# Editing a minibinder against a DUF4232 protein

The target is a DUF4232 domain-containing protein from Acetobacteraceae, possibly just one domain of it: MRAAAGLALPLLVAGCARPAAVTVCSGARIVARTDSEGGAFDGMSHSGTLVVLRNPGPAPCTLPGLPRLVFLDAADHELPVVRRPPVGMHPGPVVLPVRLEAGAAATTALRWVADPVYTRNACMKVAALRIAWPGGETTLPLAATICGPKGAAAGIAQSPLALAGEKTLSGSGSPGNR

The starting binder has 70 residues: MIVRRKNMTVEIKEVKPDLFEFKFKDKNGKLLVTNRARMSREYAERIVKDMRKKGVEEALLEHFQDAENQ

Co-folded model of the target and the binder:
């Protein structure tokens, strides 16, 4: 008669599969692209894009809700483009990091002025966008013109990174079938 | 709290103390994307007011700070 109960293995209920920690997304793993929202940015005085960040897997990873943006010219020089400061600085709303499961995507909207609509204008040609966070970065092509008042850095606006809804077909925030 | 605009509805709910969830739905009610952020209820009401006055996207572009995980 044995204490077969010692069976040990029981299931190893020991949390061999404890997903207590999720790593920050590696820039080499994240797939970044732009998405034009079918022309939703066609305005007379400014332009923008969605940026879609996807984790192809196989493991989940996290990104901050407002990763840093660096705009680059064709020679990879950093352009004087800054994110506009939020209006409610203290105690303002704080976005949470997003968790990207394998295959999941999240989007952010970027907005800028693309035409010389100021009394005095400085316009810059962007060739790439670097997106950076603690522990990673990725660079994607971005062909754009960004304008601002002469003598100052151009301003851009950035929305919090947002997870795709329930089982949608694409992680885009655009309505319609895409 | 609910914000209704021409082509979008936003549902805003405090899902834990000082943690708000924004669900963005198209004109047919389909959930497009979701955000979560820490804020007071008073601030959430201010964001809702701005969404109604200036538009949903403009309010999202103006209020949020980075958590800056260090």
């Amino acid at each position: 008669m044995r204490a077969a109960a010692g069976l040990a293995l029981p299931l190893l209920v020991a949390g061999c599969a404890r997903p207590a920690a999720v790593t920050v997304c590696s820039g080499a793993r994240i797939v970044a692209r732009t998405d034009s929202e079918g022309g939703a940015f066609d305005g007379m005085s400014h332009s923008g894009t969605l940026v879609v960040l996807r984790n192809p897997g196989p493991a989940p990873c996290t990104l901050p809700g407002l990763p840093r943006l660096v705009f680059l010219d064709a020679a990879d020089h950093e352009l004087p483009v800054v994110r506009r400061p939020p209006v409610g600085m203290h105690p303002g709303p704080v976005v949470l990091p997003v968790r990207l499961e394998a295959g999941a995507a999240a989007t952010t909207a970027l907005r800028w002025v693309a035409d010389p609509v100021y009394t005095r204008n400085a316009c810059m040609k962007v060739a790439a966008l670097r997106i950076a966070w603690p522990g990673g970065e990725t660079t994607l092509p971005l062909a754009a013109t960004i304008c601002g008042p002469k003598g100052a850095a151009a301003g851009i606006a950035q929305s919090p990174l947002a997870l795709a809804g329930e089982k949608t077909l694409s992680g885009s925030g655009s309505p319609g079938n895409r | 709290m609910i914000v209704r605009r021409k082509n979008m509805t936003v549902e805003i709910k405090e899902v834990k103390p000082d943690l708000f969830e924004f669900k963005f739905k198209d004109k047919n009610g389909k959930l497009l994307v979701t955000n979560r952020a820490r804020m007071s209820r008073e601030y959430a009401e201010r964001i809702v007011k701005d969404m109604r006055k200036k538009g949903v996207e403009e309010a999202l572009l103006e209020h949020f700070q980075d958590a800056e995980n260090q």

The site centers on two stretches of the target, P93–L96 and A157–E166. Both pair with the backbone of the binder's fourth strand, while the binder's second helix reaches target R83, R111 and P160. None of these binders has been made or tested, so every structure and outcome is a prediction.

Each variant is built on the reference, the best design so far. Edits always name binder residues.

## E57Q/L61F

In the second helix, E57 forms a salt bridge with target R111, and L61 rests on target R111 and A157–S159. For E57Q/L61F, predicted binding improves, and this becomes the reference.

The binder shifts. Q57 trades the salt bridge for contact with target A109 and a hydrogen bond to S159, while F61 keeps the leucine's partners. A broad ring may cover this strand surface better, though either edit could be responsible.

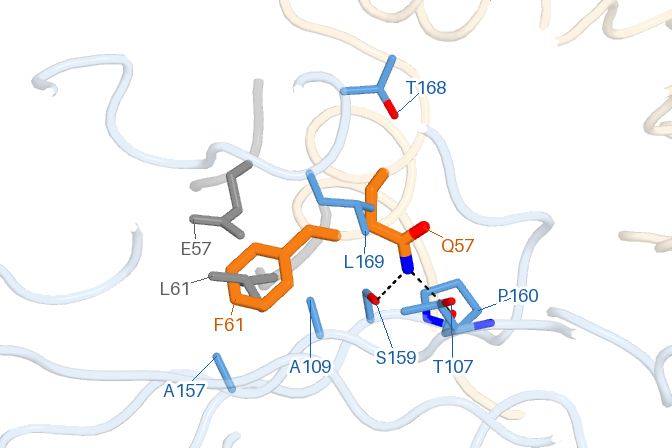
L61F and E57Q near target A109, A157 and S159, with old side chains gray, new ones orange and target residues blue. The close-ups each come from a single predicted structure, whose polar contacts are dashed; the text goes by what most predictions agree on, which may be fewer bonds.

## L32K

L32, in the fourth strand, pairs its backbone with target E101 and touches A104 and L163. Upon L32K, the complex is predicted to form more readily, so the lysine stays.

The pose moves again. K32 makes backbone hydrogen bonds to target G165 and T168 and touches G173, and binder T34 regains its starting pairing with target L163. Lysine may suit these polar surroundings better than leucine, although its charge finds no partner.

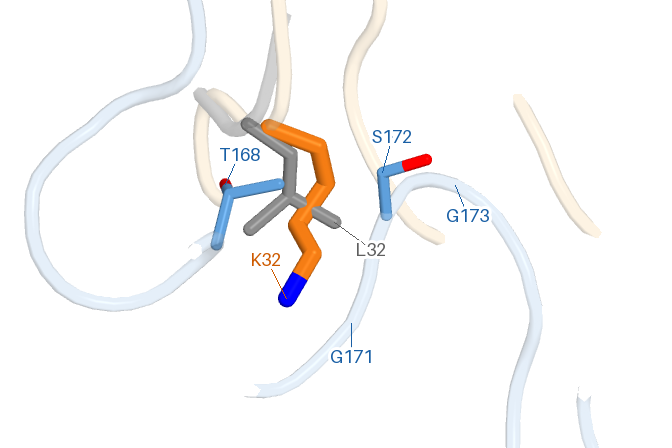
L32K near target T168 and G173, with the old binder overlaid on the new pose.

## L19W/Y43W/Q65I

L19 touches target L96, and Y43 lies on target G92 and P93. Q65 contacts the same target loop, including a hydrogen bond to H90. Computed for these three edits: weaker binding.

W19 still touches target L96, W43 adds M89, and I65 adds P91 and V94 but loses the H90 bond. The extra greasy contact may not repay that loss or the added bulk.

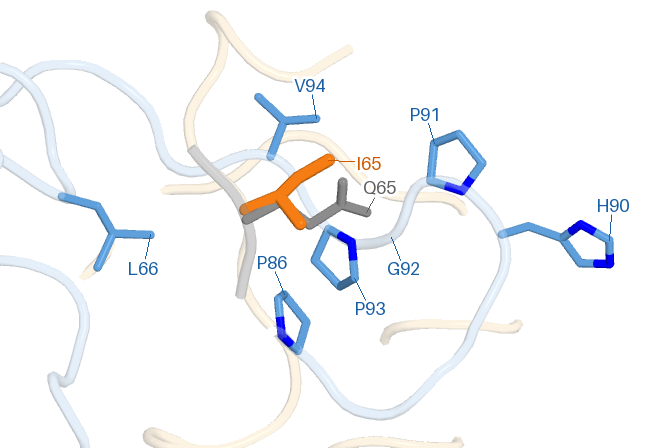
Q65I beside target P86 and H90–V94.

## A37T/D66E

A37 only grazes target V94–L96, and D66 touches target L66. With A37T/D66E, predicted binding worsens.

T37 now meets target P93 and V94, and E66 keeps the same neighbor. A branched side chain might crowd the paired strand, but the contacts show no clear cause.

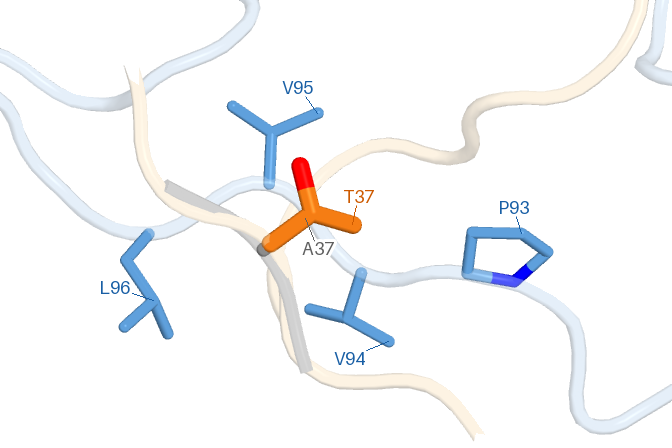
A37T beside target P93–L96.

## R38F

R38 pairs its backbone with target V94 and leans on L96. Upon R38F, the modelled complex forms less readily.

F38 keeps both interactions, while binder K32 loses its bond to target T168. A ring next to leucine sounds attractive, yet it gains no new partner, and arginine may simply suit a partly exposed edge better.

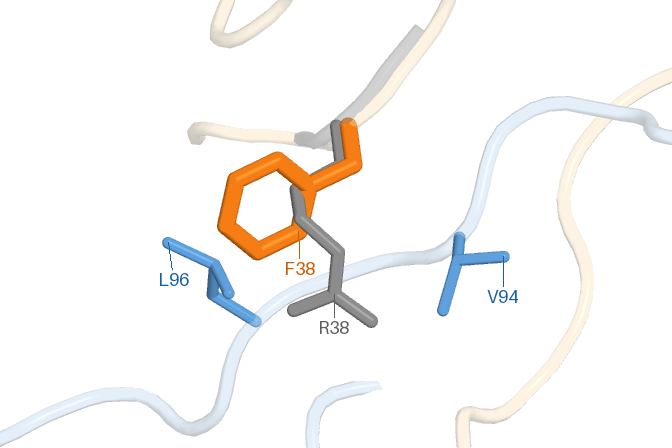
R38F beside target V94 and L96.

## N69H

N69, in the binder's tail, just brushes target P134. The computed result for N69H is weaker binding.

H69 finds no steady partner, the pose shifts, and binder K32 again loses its bond to target T168. The local contacts do little to explain this.

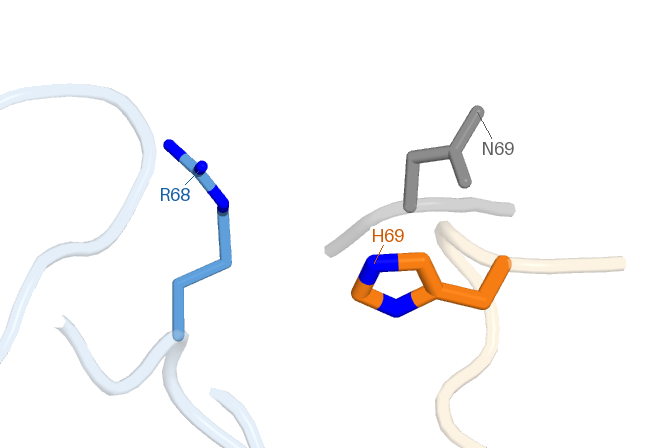
N69H with target R68.

## K32R/F64Y

K32 contacts target G165, T168 and G173. F64 sits on target P93 and P160, its backbone bonded to R83. For this pair, predicted binding worsens.

Y64 keeps those contacts and adds target V95. R32, however, only skims target A164, and binder V33 lets go of target A162–A164. The loosened strand is a plausible cause, though burying a tyrosine hydroxyl could also cost something.

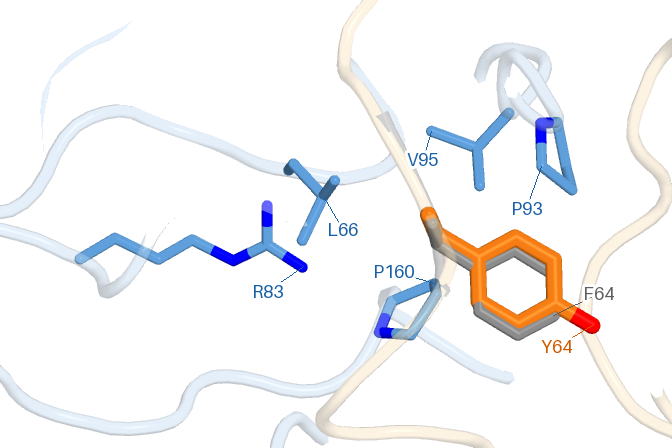
F64Y among target R83, P93, V95 and P160.

## K30Y/F61M

K30 lies near the like charge of target K167, and F61 covers target A109, R111 and A157–S159. Upon K30Y/F61M, the complex is predicted to form about as readily, and the reference stands.

Y30 has no lasting contact, and M61 keeps all the ring's partners except target Q158. The binder shifts, bringing its M8 and F24 onto target L163 while K32 loses its backbone bonds. Gains and losses may cancel, and methionine seems a workable substitute at 61.

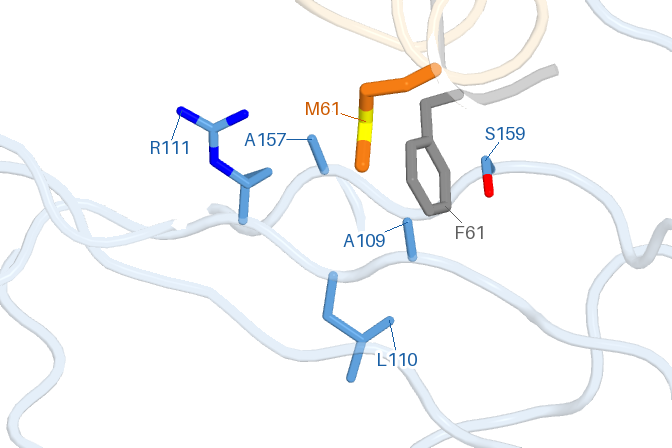
F61M near target A109, R111, A157 and S159, with the old binder overlaid on the new pose.

## T34S/D66N

T34 pairs its backbone with target L163, and D66 touches target L66. Computed for T34S/D66N: tighter binding. Both edits join the reference.

S34 keeps the pairing. N66 moves onto target V94 and makes a backbone bond with V95, as does binder E68, while binder A67 settles on target G65 and L66. Removing a charge may help the tail lie along this nonpolar stretch, but the serine's share is unknown.

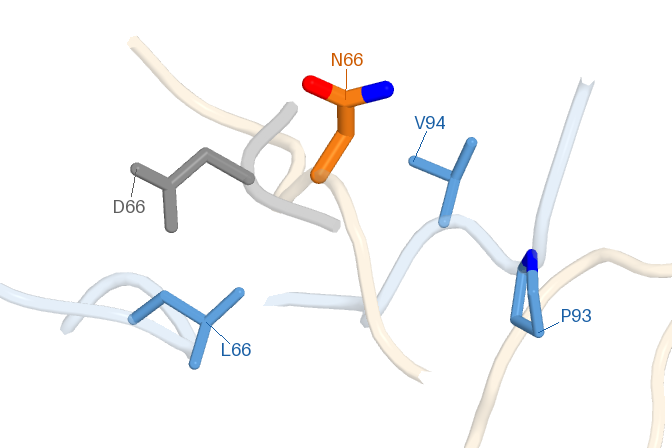
D66N near target L66, P93 and V94.

## A37Y/L60S

A37 makes glancing contact with target P93–L96, and L60 rests on target P160. With these two edits, predicted binding worsens sharply.

No reliable bound arrangement emerges. Tyrosine may not fit where alanine did, and serine removes a nonpolar contact with the proline. Either could be enough.

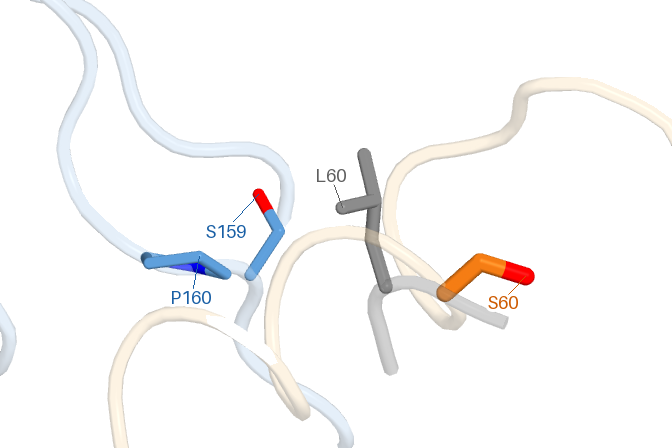
L60S near target S159 and P160, with the variant overlaid on the reference pose.

## K32N/A37L/E58Q

K32 pairs with target G165 and touches T168, A37 skims target P93–L96, and E58 forms a salt bridge with target R111. Upon these edits, the modelled complex forms far less readily.

The binder shifts, and N32 pairs with target E101. L37 still makes little contact, and Q58 has no steady partner. The lost salt bridge is one suspect, and this is another setback involving a larger residue at 37.

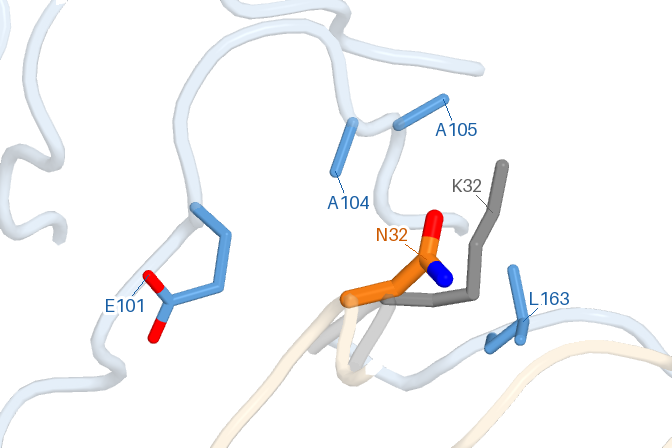
K32N near target E101, A104 and L163, with the old binder overlaid on the new pose.

## R38E/E58D/F64L

R38 lies along target V94 and L96, E58 bridges to target R111, and F64 nestles among target P93, V95 and P160. The computed result is much weaker binding.

The model cannot place this binder with confidence. The edits reverse one charge, shorten the reach of another and remove a ring from a nonpolar patch, so the cause cannot be singled out.

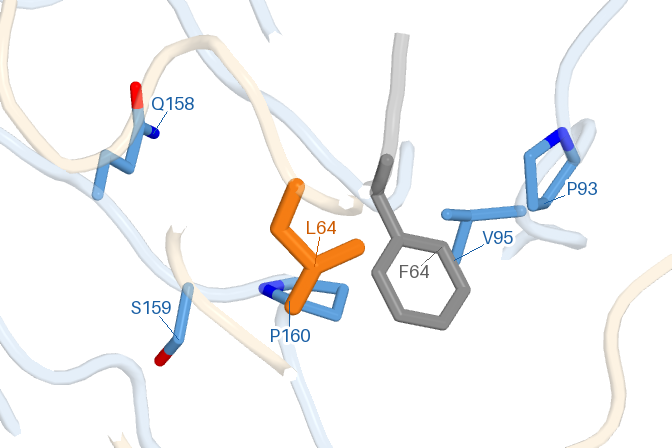
F64L near target P93, V95 and P160, with the variant overlaid on the reference pose.

## L19I/M39R/E62D

L19 touches target L96, M39 touches target P93, and E62 is in faint contact with target P86 and V87. For this trio, predicted binding worsens greatly.

No dependable pose is found. Putting a charge against target P93 is the most drastic change and a reasonable suspect, though it is never tried alone.

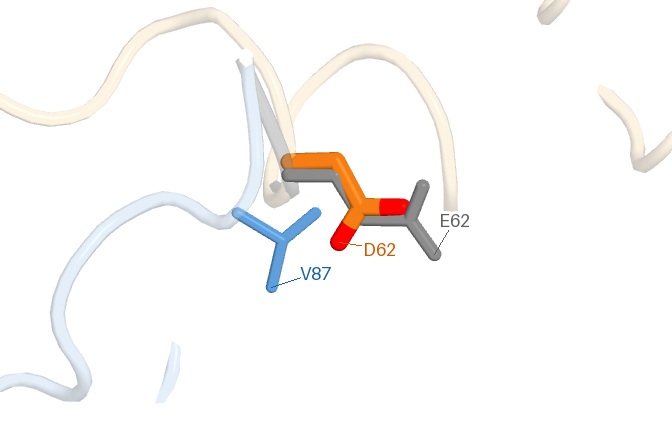
E62D near target V87, with the variant overlaid on the reference pose.

## I47L/F64M

I47, in the first helix, hardly reaches target P93, whereas F64 contacts target P93, V95 and P160. Upon I47L/F64M, the complex is predicted to form much less readily.

Its structure is too uncertain to read contacts from. Both variants lacking a ring at 64 fare very poorly, which suggests that the prolines favor a flat aromatic face. I47L could also disturb the binder's own packing.

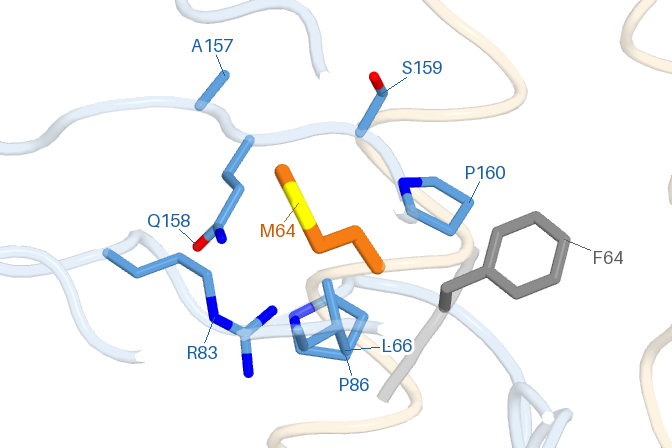
F64M near target R83, P86 and P160, with the variant overlaid on the reference pose.

## L31D/E68L

L31 brushes target G165. E68 runs along target V94, L96 and P97, pairing its backbone with V95. Computed for L31D/E68L: far weaker binding.

The pose shifts, neither new residue holds a contact, and binder A67 leaves target G65. Losing the tail's grip probably matters, and an aspartate near target E166 may also be unwelcome.

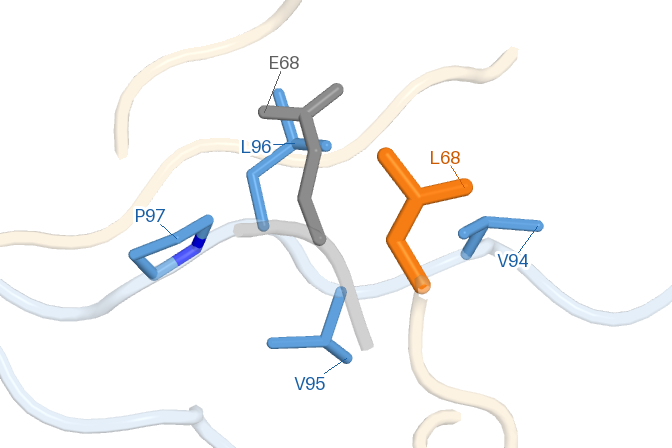
E68L beside target V94–P97.

## Y43M/F61Y

Y43 covers target M89, G92 and P93, and F61 spans target A109, R111 and A157–S159. With this pair, predicted binding worsens.

The binder shifts, leaving M43 with only target P93 and Y61 with only A157 and S159. Tyrosine's hydroxyl may fit poorly where phenylalanine and methionine both reach target R111, though the change at 43 could contribute.

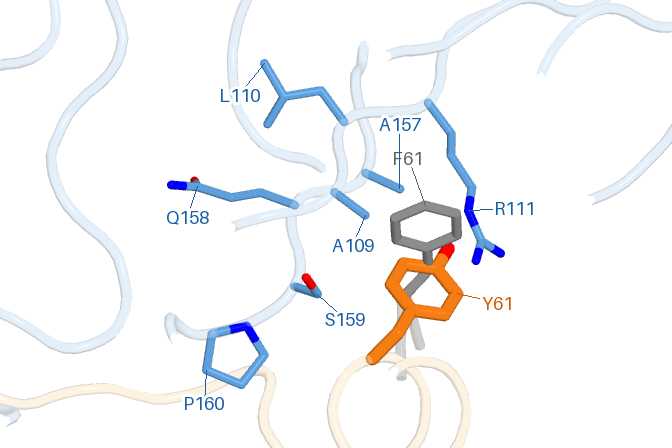
F61Y near target R111, A157 and S159.

## N35F/Y43H/N69V

N35 touches target A162, Y43 covers target M89, G92 and P93, and N69 flits near target V24, P64, P97 and P134. Upon these edits, the modelled complex forms more readily, and all three are kept.

F35 lands on target V95 and V98, V69 meets target G65 and L66, and H43 retains only P93. The binder shifts, bringing its M8 and F24 onto target L163. That shift also occurs in variants that do not improve, so the likelier benefit is replacing two polar amides with side chains that match nonpolar surface. No edit is isolated here.

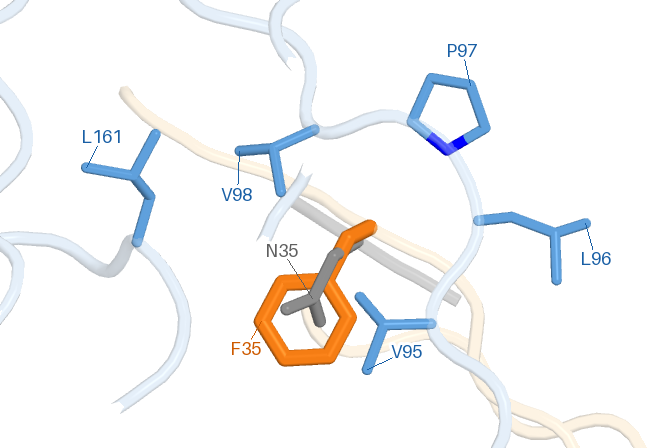
N35F near target V95 and V98, with the old binder overlaid on the new pose.

## The resulting design

The best design carries L32K/T34S/N35F/Y43H/E57Q/L61F/D66N/N69V. Its interface is modelled with confidence, and it is predicted to bind far better than the start.

Its sequence is: MIVRRKNMTVEIKEVKPDLFEFKFKDKNGKLKVSFRARMSREHAERIVKDMRKKGVQEALFEHFQNAEVQ

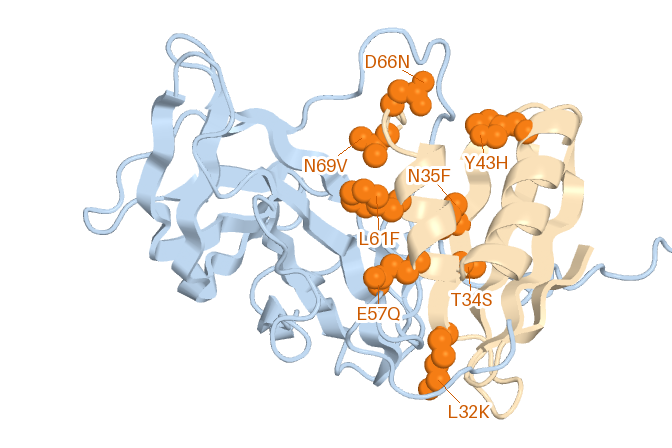
The final complex, with the target pale blue, the binder pale orange and side chains that differ from the start as orange spheres.

## What this target wants

The predictions favor backbone pairing along the target's extended stretches. In the best design, binder K32, S34, R36 and R38 pair with target E101, R99, L96 and V94, and the tail's E68 and Q70 also bond to the target's P93–V95 backbone. Single edits favor lysine over leucine at binder position 32, and arginine over phenylalanine at 38.

Nonpolar side chains fill in around this pairing. The favored binder puts F64 against target P93, V95 and P160, F35 on V95 and V98, M39 on P93, V69 on L66, and M8, F24 and V33 on L163. Binder position 61 appears to take phenylalanine or methionine, and E58 supplies a salt bridge to target R111. A neutral residue at binder 66 accompanies better tail contact.

The predictions discourage enlarging binder A37, removing the ring at 64, changing E58 or E68, and making M39 or L60 polar. These warnings come from combined edits, so they mark risks without proving individual causes. Extra hydrophobic bulk is not enough by itself, and seems to help where it meets nonpolar target surface without displacing a useful polar contact.